A nanobody against a Thermococcus nucleotidyltransferase

A tryptophan on a helix, flanked by tyrosines and arginines, marked the binding site on the target, a polymerase beta nucleotidyltransferase domain-containing protein from Thermococcus. All structures and outcomes here were computed, and none came from an assay.

Target sequence: MESREVVRRIKNVIMKEFSKREVNVEEVLLFGSRARGDFREGSDWDVLVVISEDIDRKKYRELWYSVYRHVDVPLDLMIVSKEAFEKYVSSPGFIYYYAAREGVKI

Starting nanobody, numbered sequentially rather than by an antibody scheme: QLQLVESGGGLVQAGGSLRLSCTASGSTDDMGWFRQGPGKEREFVASISRDGGSTYYADSVKGRFTISRDNAKNTLYLQMNSLKSEDTAVYYCAATTFLDPGLYRFHWGKGTRVTVSS

Predicted structure:
């Protein structure tokens, strides 16, 4: 499966599974080596999903399990509320800083 | 980066038992097991909370599989009893962390193969 097809599948699964559970997605960012283009075979797909409102841990787990069932690449899935993302995005040393600067909206 | 290393997979006869282990390189929150059988989508098997107080099982494994964890060793276990051919799969360890503020992050192992023969 080519990289653009993998990206399309990841996004489609995220949008569908989050919508089914009434979780509003603000943004989906691909970052890391797959976004930079310096990945190796078997490299993780680093994906950050920014959601409008925070949710409880059971909902986070259900969302992640539902996405993983439909994606067969090594997906490193990260989920953050919009509030937390905006609060920390300017702070070097947190993953948000790097995701915002090297990330590609998908 | 958190690393998860599974072990204990192998070939076992139907009706037999097998115990899987997964060692994490650091502290984790929730942990769990997924599996992917030949030609099938990955499916949830079981999960356990950080304190061990809450466990969840897929219907297909309830009563046969037991999940447990030893936080002093950063190790997750899956005891699999009464194994069936449909339990044949690659079993993946999974864990979550909350290291960055507000970030819910999932981690995966590379898997260990279980083959159940008739």
């Amino acid at each position: 499966m080519e990289s653009r097809e993998v990206v399309r599948r990841i996004k489609n699964v995220i949008m569908k599974e989050f919508s089914k559970r009434e979780v509003n997605v603000e943004e989906v960012l691909l970052f890391g080596s797959r976004a930079r283009g310096d990945f190796r075979e078997g490299s993780d797909w680093d994906v950050l999903v920014v959601i409008s409102e925070d949710i409880d841990r059971k909902k986070y787990r259900e969302l992640w399990y539902s996405v993983y069932r439909h994606v067969d690449v090594p997906l490193d899935l990260m989920i953050v509320s919009k509030e937390a993302f905006e609060k920390y995005v300017s702070s070097p040393g947190f993953i948000y800083y790097y995701a915002a600067r090297e990330g590609v909206k998908i | 980066q958190l690393q998860l290393v599974e072990s204990g997979g192998g070939l076992v006869q139907a009706g037999g038992s097998l115990r899987l282990s997964c060692t994490a390189s650091g502290s984790t929150d929730d942990m769990g097991w997924f599996r992917q059988g030949p030609g099938k989508e990955r499916e949830f098997v079981a999960s356990i909370s950080r304190d061990g107080g809450s466990t969840y099982y897929a219907d297909s494994v309830k009563g046969r599989f037991t999940i447990s964890r030893d936080n002093a060793k950063n190790t997750l276990y899956l005891q699999m009893n009464s194994l069936k051919s449909e339990d044949t799969a690659v079993y993946y360890c999974a864990a979550t962390t909350f290291l960055d503020p507000g970030l819910y992050r999932f981690h995966w192992g590379k898997g260990t193969r279980v083959t159940v023969s008739s």

In the starting model, binder Phe34, Ala94 and Phe106 lay against that tryptophan, target Trp64. The binder's long CDR3 loop paired its backbone with a target strand at Leu77 and Ile79.

Candidate 1. L103F enlarged binder Leu103, which touched target Met78 and Tyr96 and hydrogen-bonded to the latter through its backbone. The candidate ranked far worse than the start. No reliable pose emerged, perhaps because the loop in this setting could not accommodate a rigid ring.

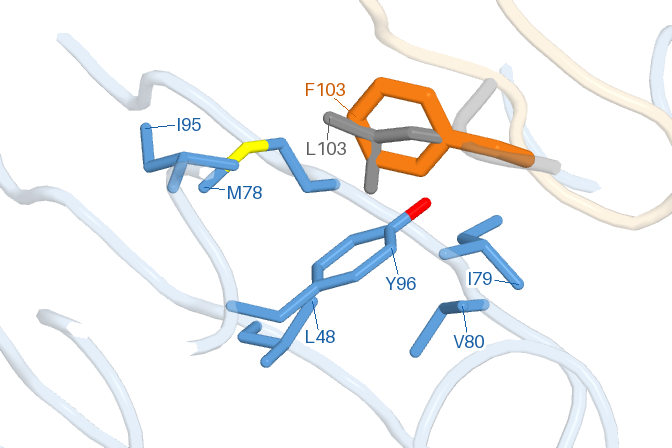
L103F near target Met78 and Tyr96, with the old side chain gray, the new one orange and target residues blue. Dashes in these pictures mark polar contacts in a single prediction; only those that persist from model to model count as bonds in the text.

Candidate 2. T96L changed binder Thr96, which had no lasting contact, and Y104W changed Tyr104, which lay against target Tyr60 and paired backbones with Ile79. The modelled interface improved, and this became the working design. Leu96 reached target Trp64, while Trp104 kept the old contacts and added target Arg57. Binder Ala94 gained target Tyr68, and binder Phe98 lost Arg57. Greater nonpolar coverage of the helix probably helped, though neither mutation was isolated.

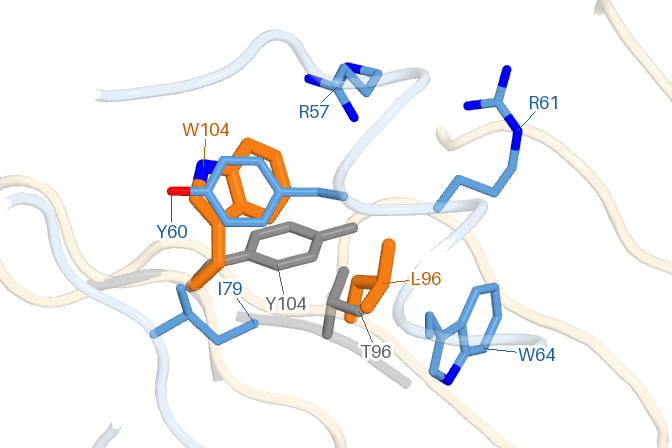
T96L and Y104W beside target Arg57, Tyr60 and Trp64.

Candidate 3. L96F replaced the binder leucine on target Trp64, and R105N replaced an arginine that formed a salt bridge with target Asp76 and touched Met78. The predicted effect was strongly negative, with no dependable pose. Crowding at the helix was one possible cause, but the asparagine could also have contributed.

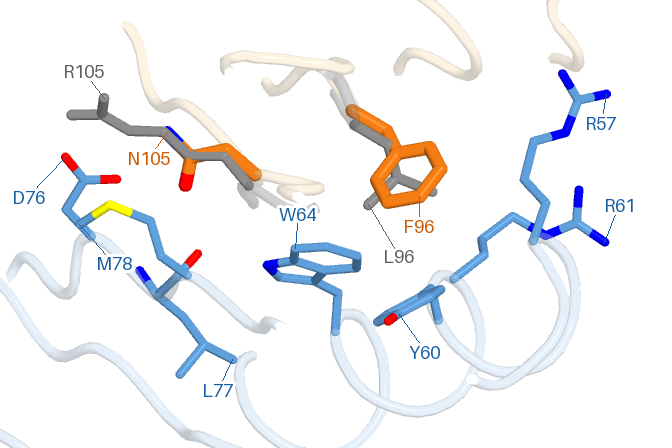
L96F and R105N with target Trp64, Asp76 and Met78.

Candidate 4. G32R altered binder Gly32, which grazed target Trp64, while L103Y altered the leucine on target Met78 and Tyr96. By the model, binding became much less likely, and the nanobody's placement was uncertain. Either mutation may have put polar bulk where there was little room.

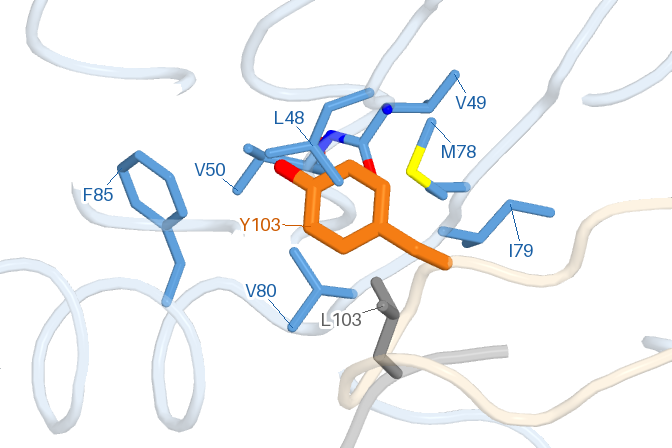
L103Y laid onto the earlier pose, near target Met78 and Val80.

Candidate 5. L103F was paired with R105T, changing the binder leucine on target Met78 and Tyr96 and the arginine on target Asp76 and Met78. The pair ranked better and was carried forward. Phe103 touched Met78, Val80 and Tyr96 without the old backbone hydrogen bond, and Thr105 kept only Met78. Binder Leu96 gained target Tyr60 and Arg61, and the backbone of binder Ala95 bonded to Trp64. Binder Ser47 lost its packing against target Tyr65, and binder Asp100 lost target Phe94 and Ile95. Since L103F alone had fared badly in the starting design, the ring probably depended on the shorter residue at 105, the mutations from candidate 2, or both.

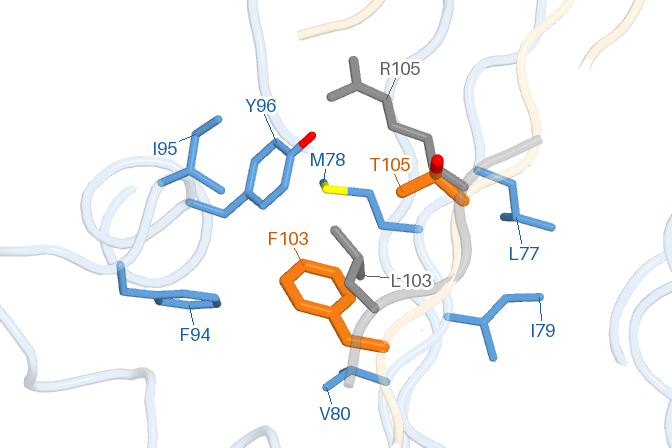
L103F and R105T beside target Met78, Val80 and Tyr96.

Candidate 6. L96W enlarged the binder leucine now lying among target Tyr60, Arg61 and Trp64, and T105V removed the hydroxyl from the threonine on target Met78. The modelled interface deteriorated sharply, leaving no trustworthy pose. Valine is close to threonine in size, so the bulky indole seemed the likelier cause.

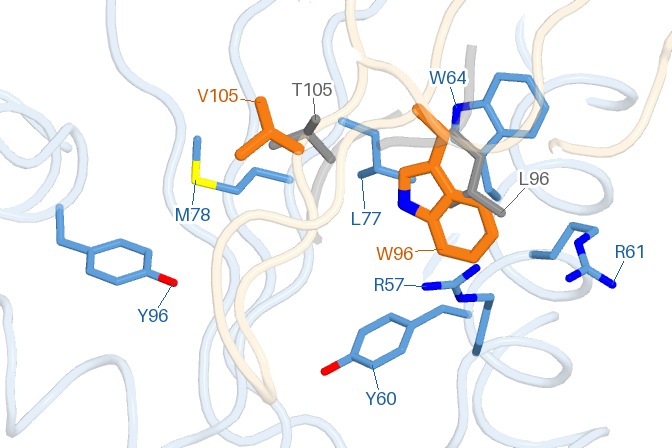
L96W and T105V with target Tyr60, Trp64 and Met78.

Candidate 7. A95R changed binder Ala95, whose backbone bonded to target Trp64, and P101L changed Pro101, by now only brushing target Asp54 and Ala84. This candidate ranked worse. In a different pose, Leu101 met target Tyr88 and Phe94 and made a backbone hydrogen bond to Tyr96, while Arg95 found no stable partner. The new contacts apparently did not repay the rearrangement.

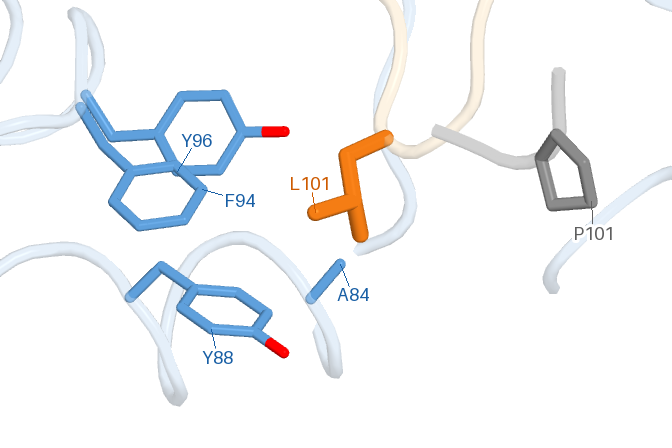
P101L near target Tyr88, Phe94 and Tyr96, with the old binder laid onto the new pose.

Candidate 8. L96Y replaced the binder leucine on the target helix, and G102N replaced a glycine whose backbone hydrogen-bonded to target Asp54 and Ser81. Together they were expected to hurt badly. The pose was unresolved, possibly because tyrosine crowded the helix or the loop needed glycine's backbone freedom.

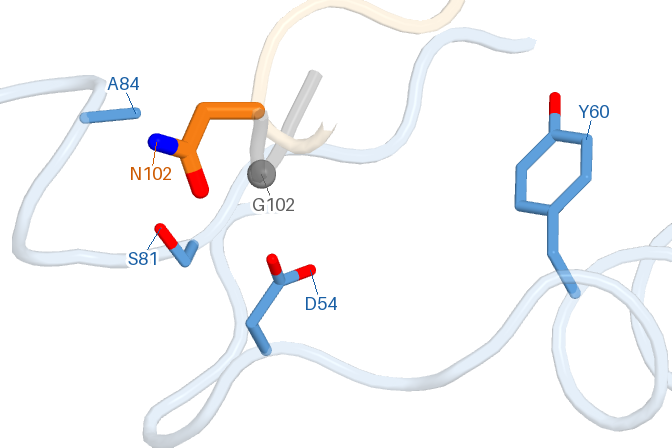
G102N near target Asp54 and Ser81.

Candidate 9. L96A alone shortened the binder side chain touching target Tyr60, Arg61 and Trp64. The predicted effect was large and negative, and no convincing pose remained. Alanine probably left a gap that leucine had filled. The starting design had docked with threonine here, so this dependence may have grown as the loop changed.

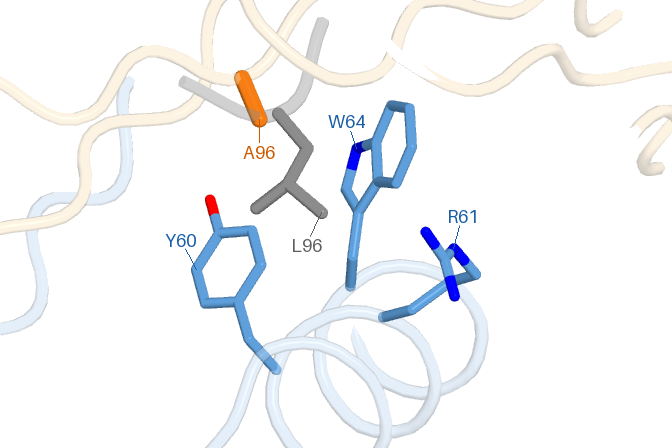
L96A among target Tyr60, Arg61 and Trp64.

Candidate 10. D30K reversed the charge of binder Asp30, which formed salt bridges with target Arg57 and Arg61 and touched Trp64. G102F added a ring to the glycine bonded to target Asp54 and Ser81. The result ranked far below the working design and lacked a reliable pose. Repulsion from the arginines and strain in the loop were both plausible.

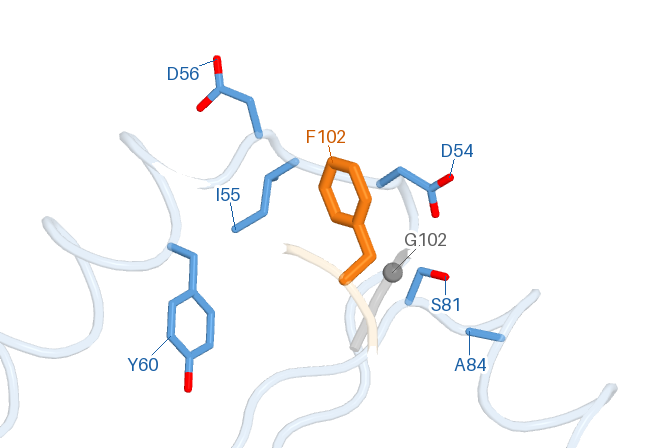
G102F near target Asp54, Tyr60 and Ser81.

Candidate 11. L96K put a charge in place of the binder leucine on target Tyr60, Arg61 and Trp64, and W104P replaced the tryptophan contacting target Arg57, Tyr60 and Ile79. The model judged binding far less likely and could not settle on a pose. Proline has no backbone amide hydrogen and may have disrupted strand pairing, while lysine would have sat near the positive Arg61.

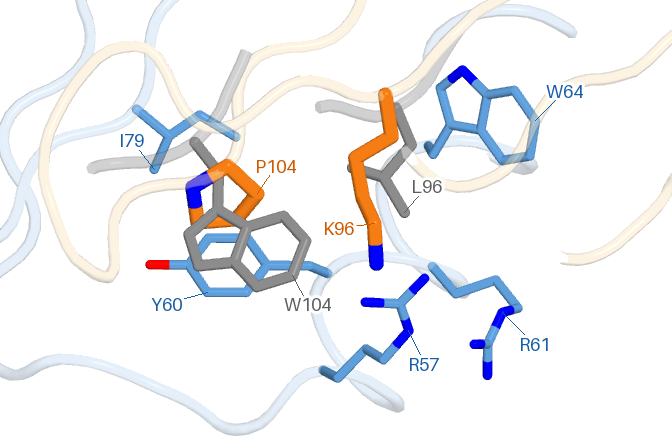
L96K and W104P laid onto the earlier pose, with target Tyr60, Arg61 and Ile79.

Candidate 12. L96F enlarged the same binder leucine, and F103K replaced the ring on target Met78, Val80 and Tyr96. A steep deterioration of the modelled interface followed, with no clear placement. Burying lysine's charge would probably be costly, and phenylalanine at 96 may again have been too large.

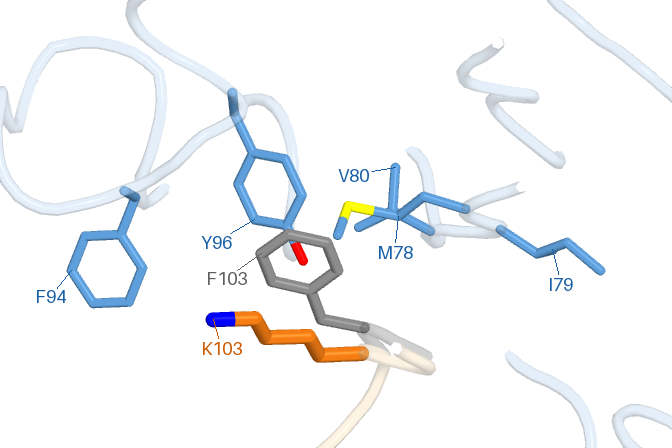
F103K beside target Met78, Val80 and Tyr96.

Candidate 13. D30W replaced the binder aspartate bridging target Arg57 and Arg61, and P101V replaced the proline skimming target Asp54 and Ala84. The pair ranked much worse and gave no credible pose. Lost charge pairing, an altered loop shape, or both could have been responsible.

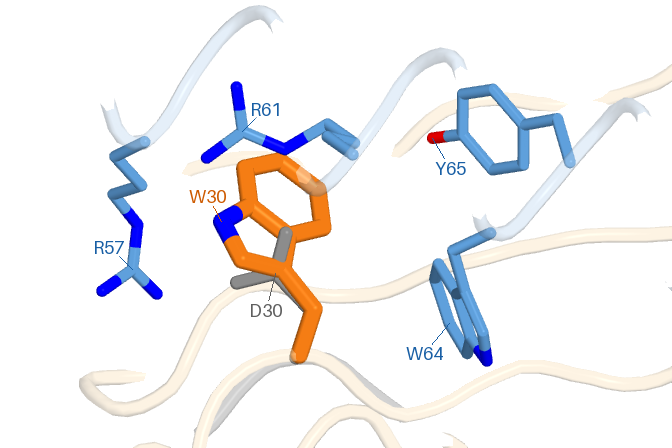
D30W laid onto the earlier pose, near target Arg57, Arg61 and Trp64.

Candidate 14. M31F changed binder Met31, in marginal contact with target Trp64. F106L changed Phe106, which nestled among target Leu63, Trp64, Tyr68, Leu77 and Ile79, with backbone bonds to Tyr68 and Leu77. The predicted effect was severely negative, and the docking was uncertain. Leucine may have underfilled this hydrophobic pocket, although M31F could also have disturbed the binder.

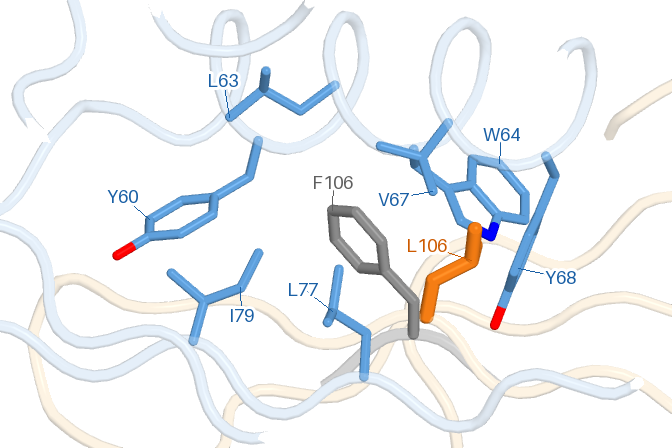
F106L laid onto the earlier pose, among target Trp64, Tyr68 and Leu77.

Candidate 15. D100K and F103K placed lysines at binder Asp100, which scarcely reached target Tyr88, and Phe103, which covered target Met78, Val80 and Tyr96. They were expected to hurt greatly. No firm pose was found, consistent with positive charges suiting this largely nonpolar surface poorly.

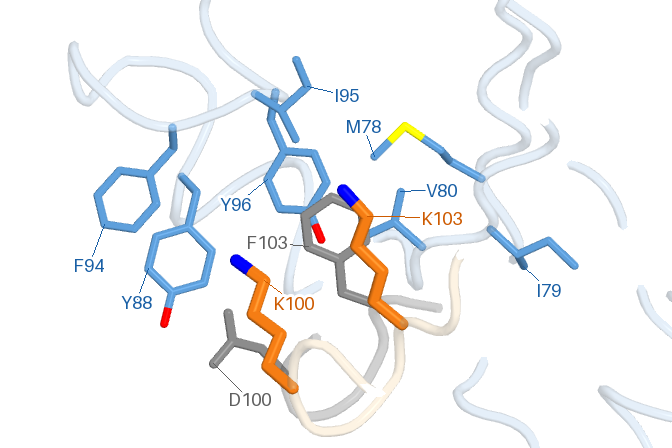
D100K and F103K with target Met78, Tyr88 and Tyr96.

Candidate 16. D100L alone replaced the binder aspartate at the edge of target Tyr88. The predicted effect was positive, and the mutation joined the working design. Leu100 rested against target Tyr88 and Phe94, whose rings probably suited a hydrocarbon better than a carboxylate. Farther away, binder Phe34 gained target Arg69, and binder Arg42 gained target Asp72.

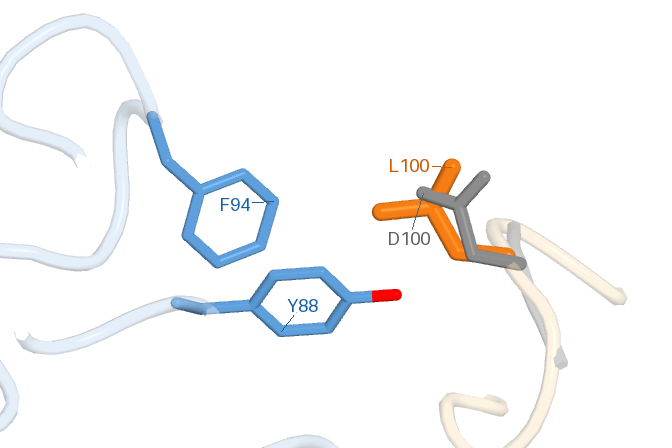
D100L beside target Tyr88 and Phe94.

Candidate 17. G102D changed the binder glycine bonded to target Asp54 and Ser81, and F106L shrank the ring in the pocket beside target Trp64. Binding became far less likely by the model, with no dependable pose. The new aspartate may have repelled Asp54. F106L was again suspect but had not been tested alone.

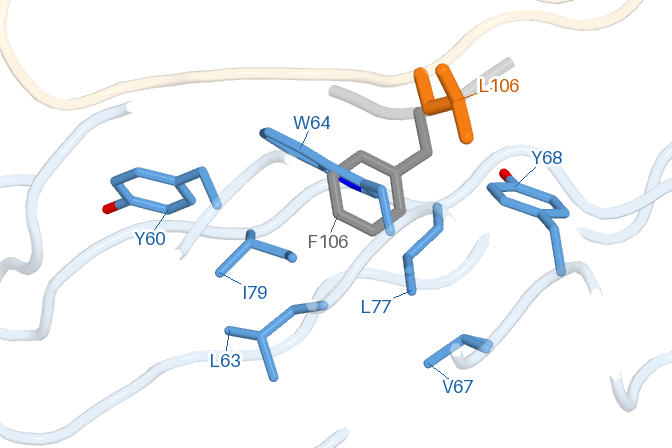
F106L among target Leu63, Trp64, Tyr68 and Leu77.

Candidate 18. D29G removed the side chain of binder Asp29, which formed a salt bridge with target Arg57. It ranked worse than the working design. Gly29 held no persistent contact, although binder Trp108 gained target Val71 and Val73. Losing the charge pair, or loosening the loop, probably outweighed that gain.

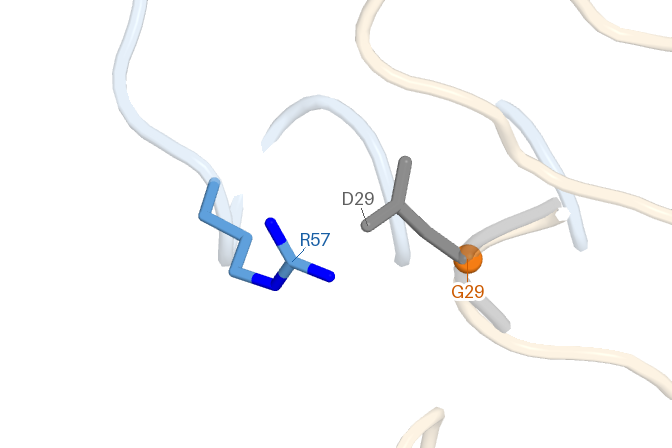
D29G near target Arg57.

The best design overall was candidate 16, which carried T96L, D100L, L103F, Y104W and R105T. It ranked far better than the start, and its interface was predicted with confidence.

Final sequence: QLQLVESGGGLVQAGGSLRLSCTASGSTDDMGWFRQGPGKEREFVASISRDGGSTYYADSVKGRFTISRDNAKNTLYLQMNSLKSEDTAVYYCAALTFLLPGFWTFHWGKGTRVTVSS

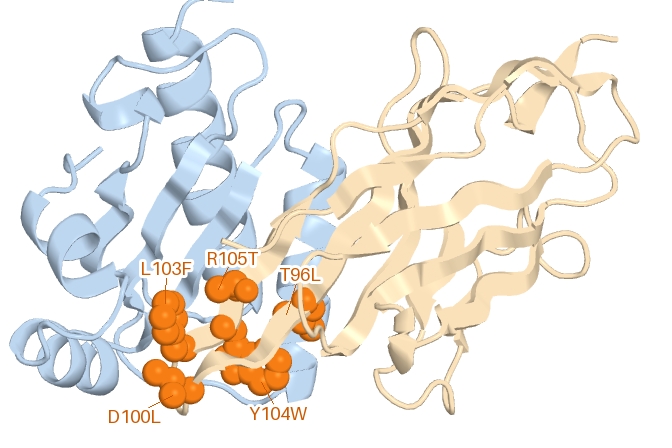
The final complex, with the target pale blue, the binder pale orange and the side chains that differ from the start as orange spheres.

The predictions favored a binder that combined strand pairing with hydrophobic coverage. Binder Trp104 and Phe106 paired backbones with target Ile79 and Leu77 while laying their rings against the helix, and Gly102 bonded to target Asp54 and Ser81. Single mutations supported leucine at binder 96 beside target Trp64, leucine at 100 against target Tyr88 and Phe94, and aspartate at 29 facing target Arg57. Binder Asp30 added further pairing with the helix arginines. Phenylalanine at 103 was favored only in the company of Leu96, Trp104 and Thr105, a setting in which the salt bridge from 105 was dispensable.

The predictions argued against shrinking binder Leu96 or removing Asp29. Less certainly, because the mutations came in pairs, they disfavored aromatic or charged residues at 96, loss of the acid at 30, any tested side chain at 102, lysine at 100 or 103, proline at 104 and leucine at 106.